# Reading a minibinder's interface with a CdiI immunity protein

The target is a CdiI immunity protein domain-containing protein: MKNELKNKILQNRDDSIEDTFCYSLFEKGFFYSNLIELMLENVEKYIYLAKNDIDIKDFLIWICQCVDQCFISHHDIDDYYIIKNYSSEIESKWINDWKKKLQSLI

The starting design is a 73-residue minibinder: MKTIELKAKIPGYNFLLKSAPSVKISERLGVDIVIKGNIISATYDDSVSEEDEKEILEVLKKVKEKLDSFAVN

Predicted starting complex, target first:
């Protein structure tokens, strides 16, 4: 149960697992809101059980920086990375909701 | 074929290779640059000059620096 939650969260760092939020965004260029919401739910549940797990804290720092980079790259004319389902609403919700929640759990 | 590798502190994804320097060197020299886990690798023809190999290595170093910047030190 506790280890299962941690393993599910950290699958996002494994680029061989293709059904994660990170794989979809970083490799395929799709930001799936349902996937980040499931990931957030699992992180919140796990941190309630294990408040100072350094592996999860490192993951939260990493994912916030990588998702920020995806939006920077999307807007950069000299970068070929594109978020294929981009909308300003998705980016606004990342900045004002999802990212803030992730950062509060670091 | 010849391969060089750098090891990053944390895993990455190939979206980091979409920046112009990485794309341009891949197109100019026929270099296949890949991130798999925390390994950043470049594969290229043996005919690539030593000067061009140094340029490939510098591009890989910048990707590693970017990826390592996401790590907690």
């Amino acid at each position: 149960m506790k280890n299962e939650l941690k393993n599910k969260i950290l699958q996002n760092r494994d680029d061989s697992i293709e059904d994660t939020f990170c794989y979809s965004l970083f490799e395929k260029g799709f930001f799936y809101s349902n996937l980040i919401e499931l990931m957030l739910e699992n992180v919140e549940k796990y941190i309630y059980l294990a408040k100072n797990d350094i592996d999860i804290k490192d993951f939260l720092i990493w994912i916030c920086q990588c998702v920020d980079q995806c939006f920077i790259s999307h807007h950069d004319i000299d970068d070929y990375y594109i978020i294929k389902n981009y909308s300003s609403e998705i980016e606004s919700k990342w900045i004002n909701d999802w990212k803030k929640k992730l950062q509060s759990l670091i | 074929m010849k391969t060089i590798e750098l090891k990053a502190k944390i895993p990455g994804y190939n979206f980091l290779l979409k920046s112009a320097p990485s794309v341009k060197i891949s197109e100019r020299l026929g270099v296949d640059i890949v991130i798999k886990g925390n390994i950043i690798s470049a594969t290229y023809d043996d005919s690539v000059s030593e000067e061009d190999e140094k340029e490939i290595l510098e591009v890989l170093k910048k990707v590693k620096e970017k990826l390592d910047s996401f790590a907690v030190n």

The site combines aromatic target residues, including Phe26 and Trp62 on helices and Tyr80 and Tyr81 in a loop, with charged ones such as Arg13, Asp15 and Glu27. The binder meets it mainly through a loop around positions 10 to 13, the two helices that follow, and the end of its third helix.

Every structure here is modeled, and every verdict on binding is a prediction drawn from those models, not a measurement. Each mutant is built on the running best and compared with it, and its substitutions are kept only if it comes out ahead. Substitutions always refer to the binder.

## The tail and the aromatic contacts

What does V72S do to the binder's tail, where valine rests against target Asp58 and Ile61? It is predicted to stabilize the complex and becomes the running best. Serine stays against Ile61 and adds a hydrogen bond to Asp58, probably suiting that carboxylate better than a hydrocarbon does. Binder Asn14 also gains a hydrogen bond to target Glu27.

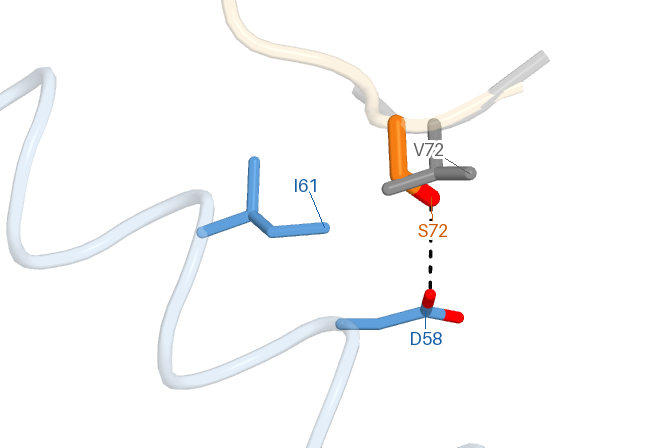
V72S, with the old side chain in gray, the new one in orange, and target Asp58 and Ile61 in blue. Each close-up shows one of several predicted models, with close polar atoms joined by dashes; a bond that most other predictions lack is treated as absent in the text.

How does Y13F+F15L fare, given that binder Tyr13 hydrogen-bonds to the backbone of target Asn12, while Phe15, in the first helix, lies against target Phe26, Cys66, Gln69, Cys70 and Tyr81? The pair is predicted to destabilize the complex. The hydrogen bond disappears with the hydroxyl, and leucine reaches only Phe26 and Tyr81. Either loss could be responsible.

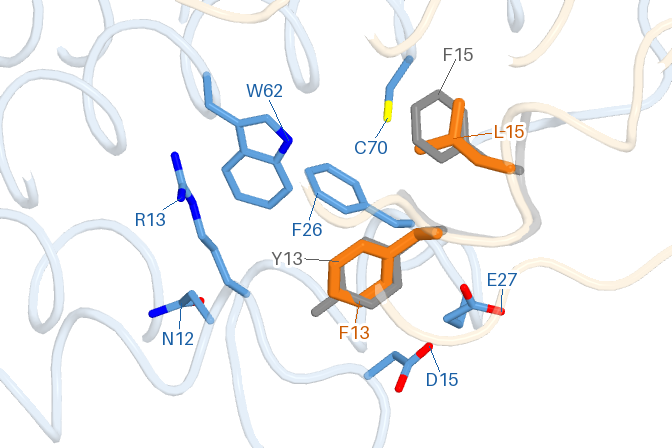
Y13F+F15L among target residues including Asn12, Phe26, Trp62 and Cys70.

What about P11W+S69F+F70V? Binder Pro11 touches target Arg13 and bonds through its backbone to Trp62; in the third helix, Ser69 grazes target Gln65 and Phe70 covers Gln65, Cys66 and Gln69. Strong destabilization is predicted, and the binder cannot be placed reliably. Losing the rigid proline or the broad ring may contribute.

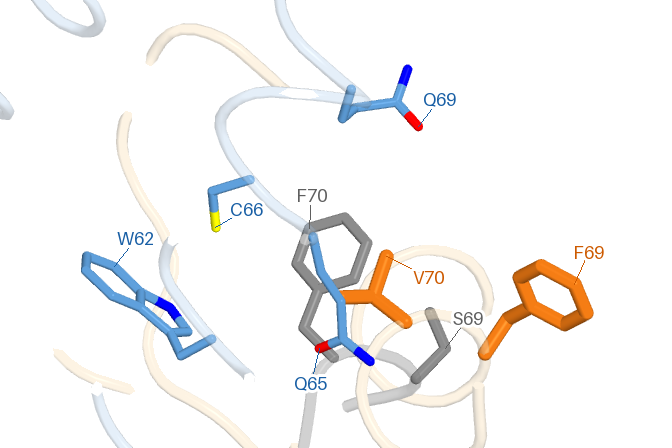
F70V and S69F beside target Trp62, Gln65, Cys66 and Gln69.

## The loop facing target Arg13 and Trp62

What follows from I10N+Y13F+E58K? Binder Ile10 leans on target Trp62, Tyr13 bonds to target Asn12, and Glu58, in the third helix, has no lasting contact. This mutant is predicted to stabilize the complex greatly, and all three substitutions carry forward.

Asn10 keeps the Trp62 contact and hydrogen-bonds to target Arg13, while binder Pro11 settles against Trp62. Phe13 loses its hydrogen bond but still packs broadly, and Lys58 finds no steady partner. The Arg13 bond is a plausible source of the gain, though this mutant does not isolate it.

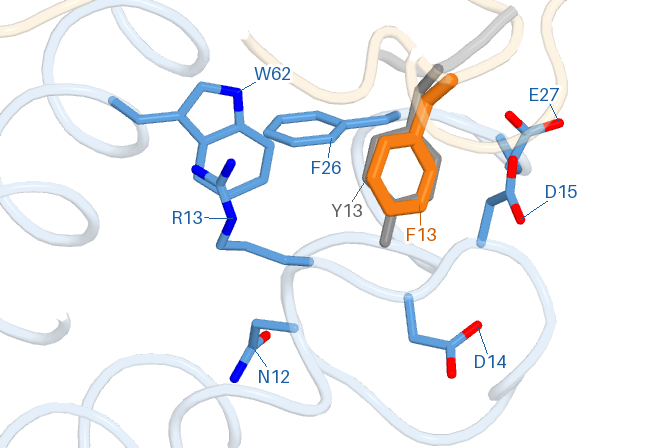
Y13F with nearby target residues including Asn12, Arg13, Phe26 and Trp62.

Where does N10F+F70H lead, replacing that asparagine and the ring that lies on target Trp62, Gln65, Cys66 and Gln69? The prediction is a much less stable complex. Phe10 touches target Asp58 and Trp62 but cannot hydrogen-bond to Arg13, and His70 retains only Gln65, albeit with a hydrogen bond. The new contacts apparently fail to repay the lost ones.

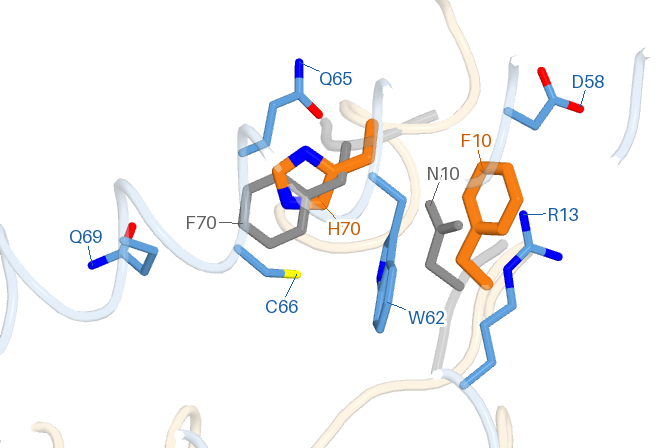
F70H and N10F with target residues including Arg13, Asp58, Trp62 and Gln65.

## The first helix and its neighbors

How does the complex respond to F15I+K18I+F70Y? Binder Phe15 sits by target Phe26 and Tyr81, Lys18 lies along target Tyr80 and Tyr81 with a backbone hydrogen bond to Tyr80, and Phe70 covers the helix bearing target Trp62. It is predicted to be greatly destabilized, with no dependable binding arrangement. Branched isoleucine may fill a flat ring's space poorly, but the three effects cannot be separated.

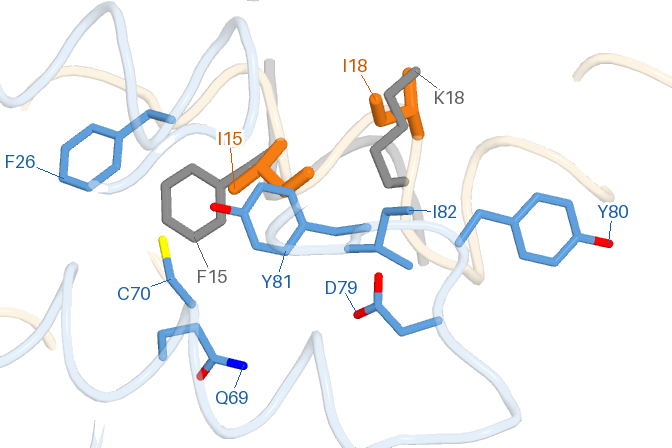
F15I and K18I laid onto the earlier design's pose, near target Phe26, Cys70, Tyr80 and Tyr81.

What happens with P11K+L16S, which changes the proline against target Arg13 and Trp62 and a first-helix leucine that skims target Gln69? The model predicts severe destabilization and leaves the binder's position uncertain. Proline may hold the loop in shape, and leucine may support the binder's own fold.

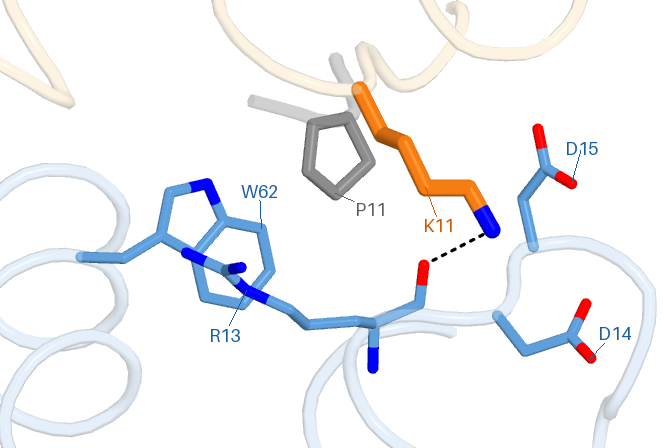
P11K beside target Arg13, Asp14, Asp15 and Trp62.

And F15S+V23M+I35R? Besides the Phe15 ring, this replaces second-helix Val23, which touches target Tyr80, and Ile35, a strand residue just within reach of target Asp15. It is predicted to destabilize the complex sharply, and no trustworthy pose emerges. Small, polar serine would likely leave the ring's space empty, although either companion could add harm.

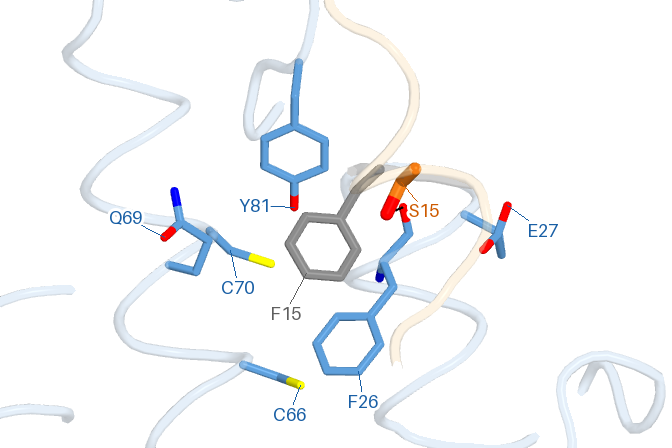
F15S among target residues including Phe26, Gln69, Cys70 and Tyr81.

What comes of K9T+F15H+K36Y, which alters the same ring along with a loop lysine and a strand lysine that brush target Arg13 and Asp15, respectively? A large loss of stability is predicted, with contacts too uncertain to read. Histidine is flat but smaller and more polar than phenylalanine, which may be part of the problem.

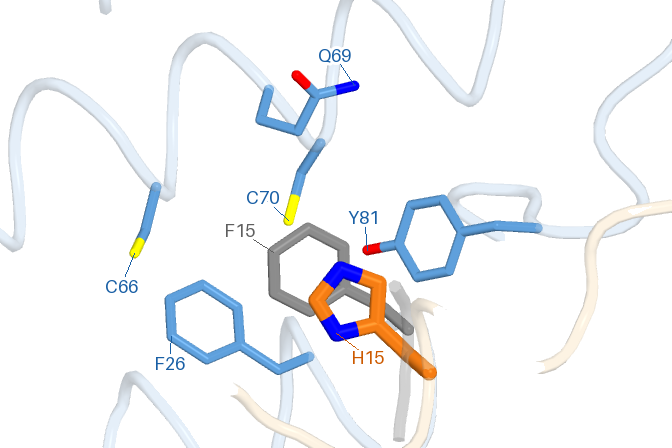
F15H with target Phe26, Cys66, Gln69, Cys70 and Tyr81.

How about P11W+F15I, changing both the proline on target Trp62 and the ring on target Phe26? Together they are predicted to destabilize the complex heavily. No convincing docking results, perhaps because loop shape and hydrophobic fit are disturbed at once.

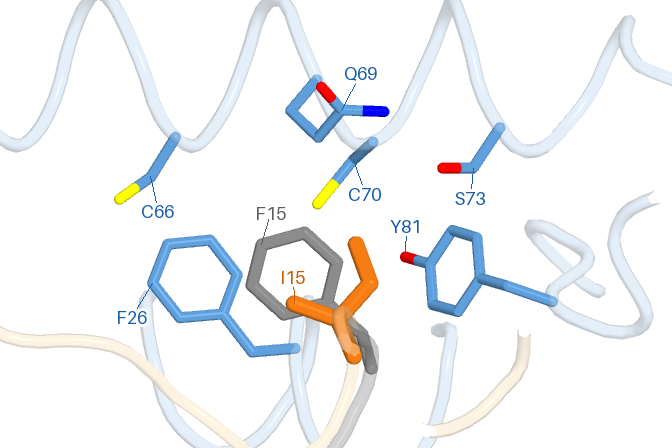
F15I near target residues including Phe26, Cys70, Ser73 and Tyr81.

## The periphery and the center of the site

Does K7E+K24E matter, when these lysines, in the first strand and second helix, have no steady target partner? The pair is predicted to stabilize the complex and joins the running best. Neither glutamate makes a lasting contact, though binder Asn14 regains a hydrogen bond to target Glu27 that vanished with I10N+Y13F+E58K. Direct contacts at the changed positions do not explain the gain.

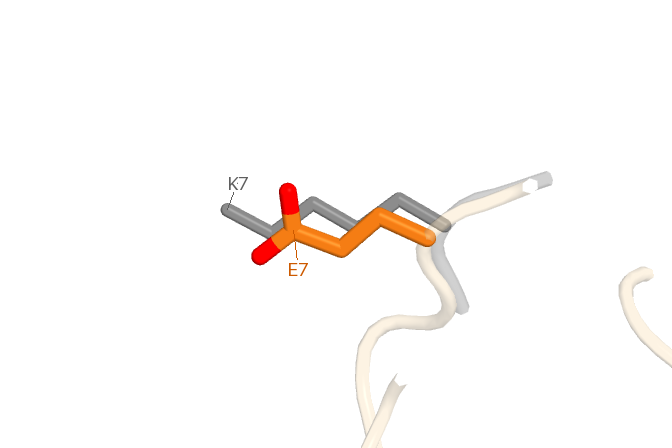
K7E, with no target residue close enough to be drawn.

What does N10M do alone, replacing the asparagine that bonds to target Arg13 and touches Trp62? It is predicted to destabilize the complex. Methionine keeps Trp62 but loses the Arg13 bond, and the binder's Asn14 side chain lets go of target Glu27. Together with the isoleucine and phenylalanine versions, this suggests that position 10 benefits from a hydrogen-bond acceptor.

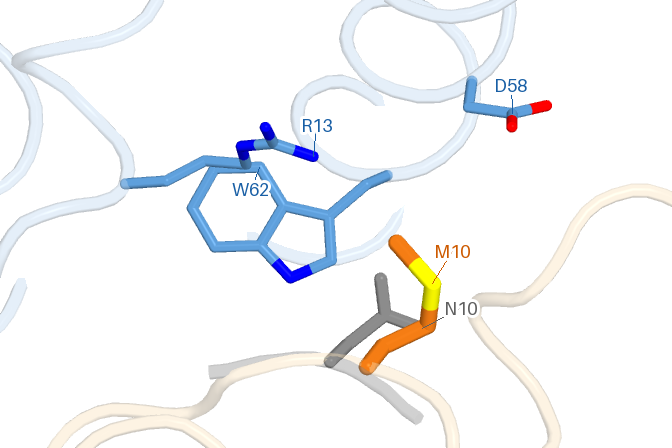
N10M beside target Arg13, Asp58 and Trp62.

What is the effect of F15L+S19A, with binder Phe15 now against target Phe26, Gln69, Cys70 and Tyr81, and loop residue Ser19 grazing target Asp78 and Asp79? Predicted stability falls. Alanine's contacts resemble serine's, whereas leucine loses Phe26, making the missing ring the likelier cause.

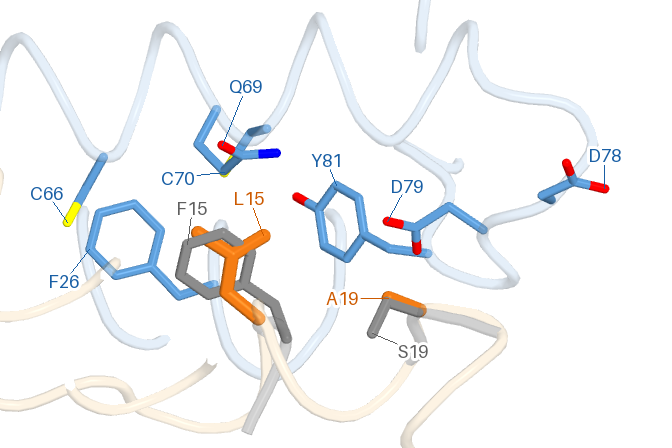
F15L+S19A with target residues including Phe26, Asp78, Asp79 and Tyr81.

How does F13R+K36L turn out? Binder Phe13 nestles among target residues including Tyr23, Phe26 and Trp62, while Lys36 now forms a salt bridge with target Asp15. The mutant is predicted to destabilize the complex greatly. The new arginine pairs with target Glu27 and bonds to the Asn12 backbone, but packs less widely. The Asp15 bridge disappears, and binder Asn10 loses its partners, so the new ion pair seems too little compensation.

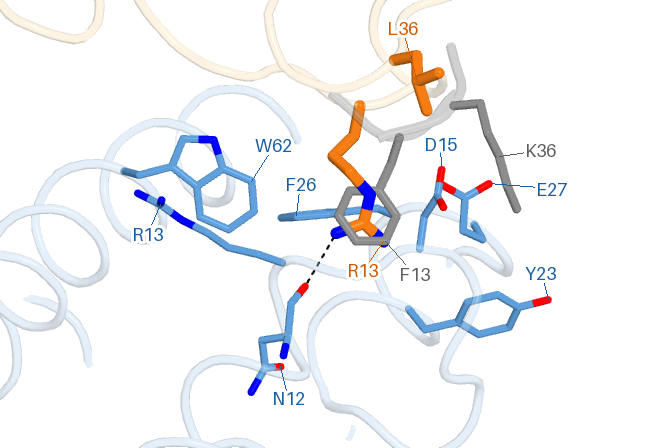
F13R+K36L with target residues including Asn12, Asp15, Glu27 and Trp62.

## The third helix and the aromatic patch

What changes with F70Y+S72N, where the old ring lies on target Trp62, Gln65 and Cys66 and the serine bonds to target Asp58? Predicted stability is essentially unchanged, so the running best stands. Tyrosine keeps the ring's partners, and asparagine trades the Asp58 bond for contact with target Ile61. Position 70 appears to tolerate an added hydroxyl.

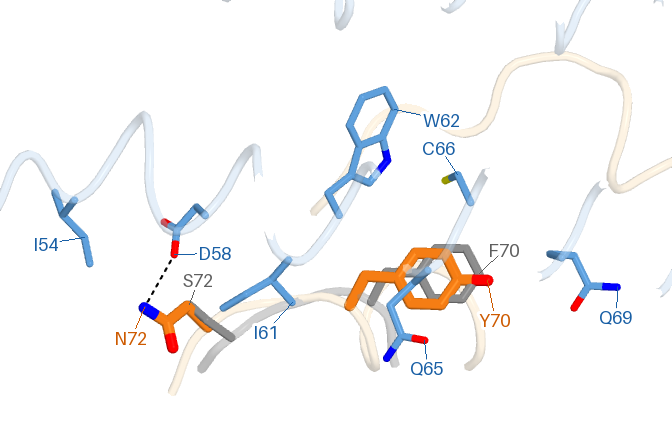
F70Y+S72N near target residues including Asp58, Ile61, Trp62 and Gln65.

Does K58E+S69K make a difference, given that binder Lys58 has no lasting contact and Ser69 only skims target Gln65? It is predicted to destabilize the complex. The contacts stay the same and offer no explanation. Lysine at 58 is on the favored side of both comparisons involving it, but never changes alone.

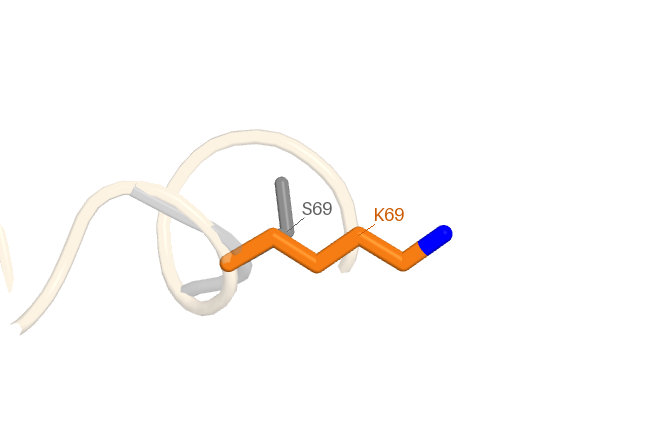
S69K, with no target residue near enough to appear.

What of F15I+S69H, which replaces the ring against target Phe26 and Tyr81 and that same lightly engaged serine? Marked destabilization is predicted, without a credible bound pose. Suspicion falls on isoleucine, since the other mutants carrying it behave alike, though histidine is not cleared.

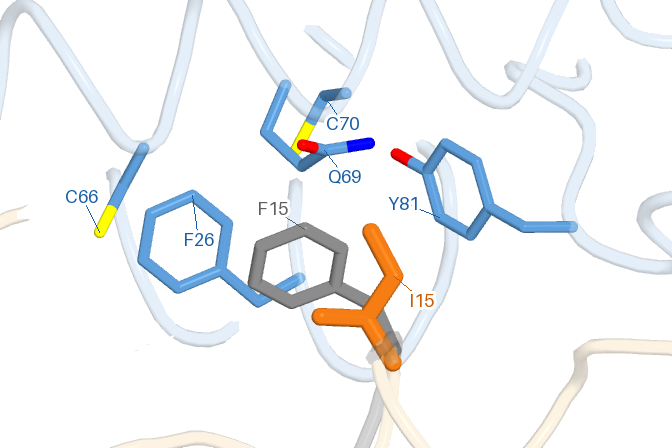
F15I with target Phe26, Cys66, Gln69, Cys70 and Tyr81.

How does F13Y+L67M compare, changing the loop ring amid target Tyr23, Phe26 and Trp62 and a third-helix leucine with no steady target contact? It is predicted to stabilize the complex and becomes the running best. Tyr13 again bonds to the backbone of target Asn12 and touches Cys22. The hydroxyl is a plausible reason, but Met67, though it has no lasting partner on the target, could help indirectly.

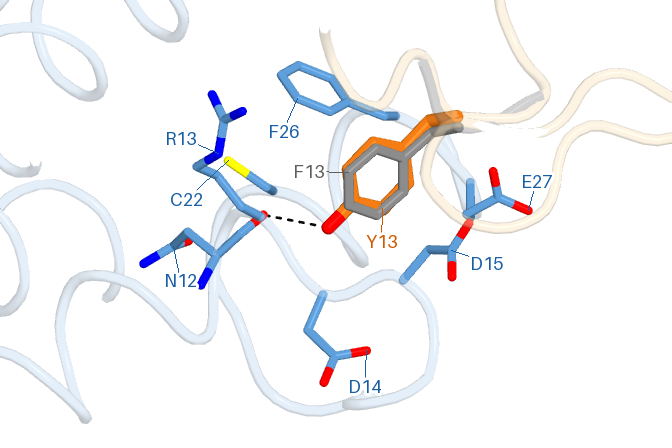
F13Y with target residues including Asn12, Cys22, Phe26 and Glu27.

What does Y13M+F15D+K66Q do, replacing both rings that touch target Phe26 and a third-helix lysine bonded to target Gln69? The complex is predicted to be far less stable, and its geometry is unresolved. Losing aromatic surface while putting a charge into a largely hydrophobic patch is probably costly.

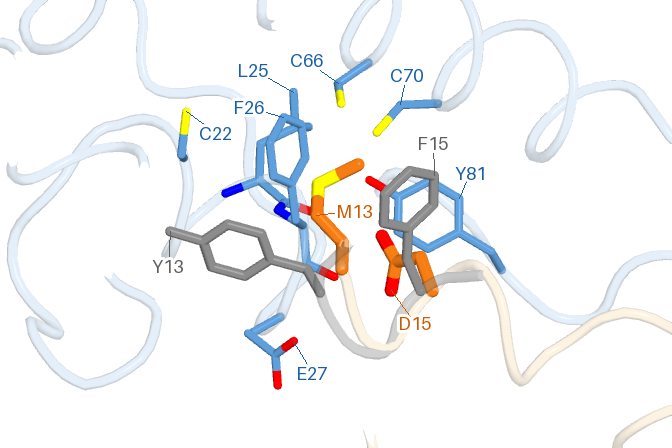
Y13M and F15D laid onto the earlier design's pose, near target Cys22, Phe26, Cys70 and Tyr81.

## The whole interface

The best design overall carries K7E+I10N+K24E+E58K+L67M+V72S and is predicted to form a much more stable complex than the start: MKTIELEAKNPGYNFLLKSAPSVEISERLGVDIVIKGNIISATYDDSVSEEDEKEILKVLKKVKEKMDSFASN

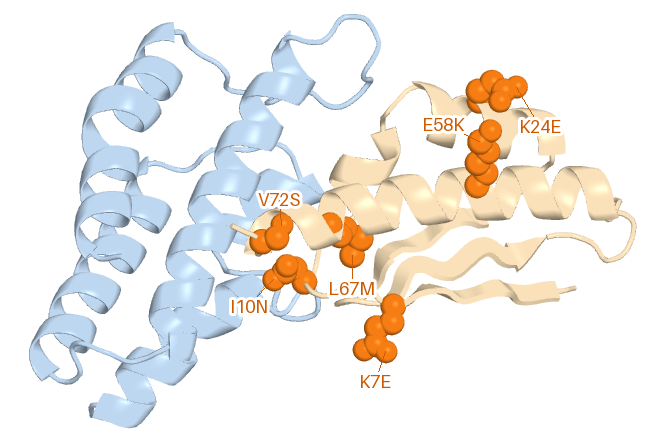
The final complex, with the target in pale blue, the binder in pale orange, and side chains that differ from the start as orange spheres.

The predictions favor aromatic side chains at binder positions 13, 15 and 70. Position 13 accepts phenylalanine or tyrosine, the latter adding a bond to the target's backbone, and position 70 appears to take either. Position 15 favors phenylalanine: mutants with leucine lose predicted stability, and those with isoleucine, serine, histidine or aspartate lose much more, although each carries other substitutions.

Around these rings, the models favor proline at 11 and small polar residues facing target charges: asparagine at 10 for Arg13, and serine at 72 near Asp58, though the serine's bond is not a steady feature of the final model. Binder Asn14 and Lys66 bond to target Glu27 and Gln69, while the binder's backbone at 18, 20 and 37 engages target Tyr80, Asp78 and Asp15.

The predictions argue against shrinking the rings or replacing them with charged residues, giving up the loop proline, or putting a hydrophobic side chain at position 10, where target Arg13 offers a hydrogen bond.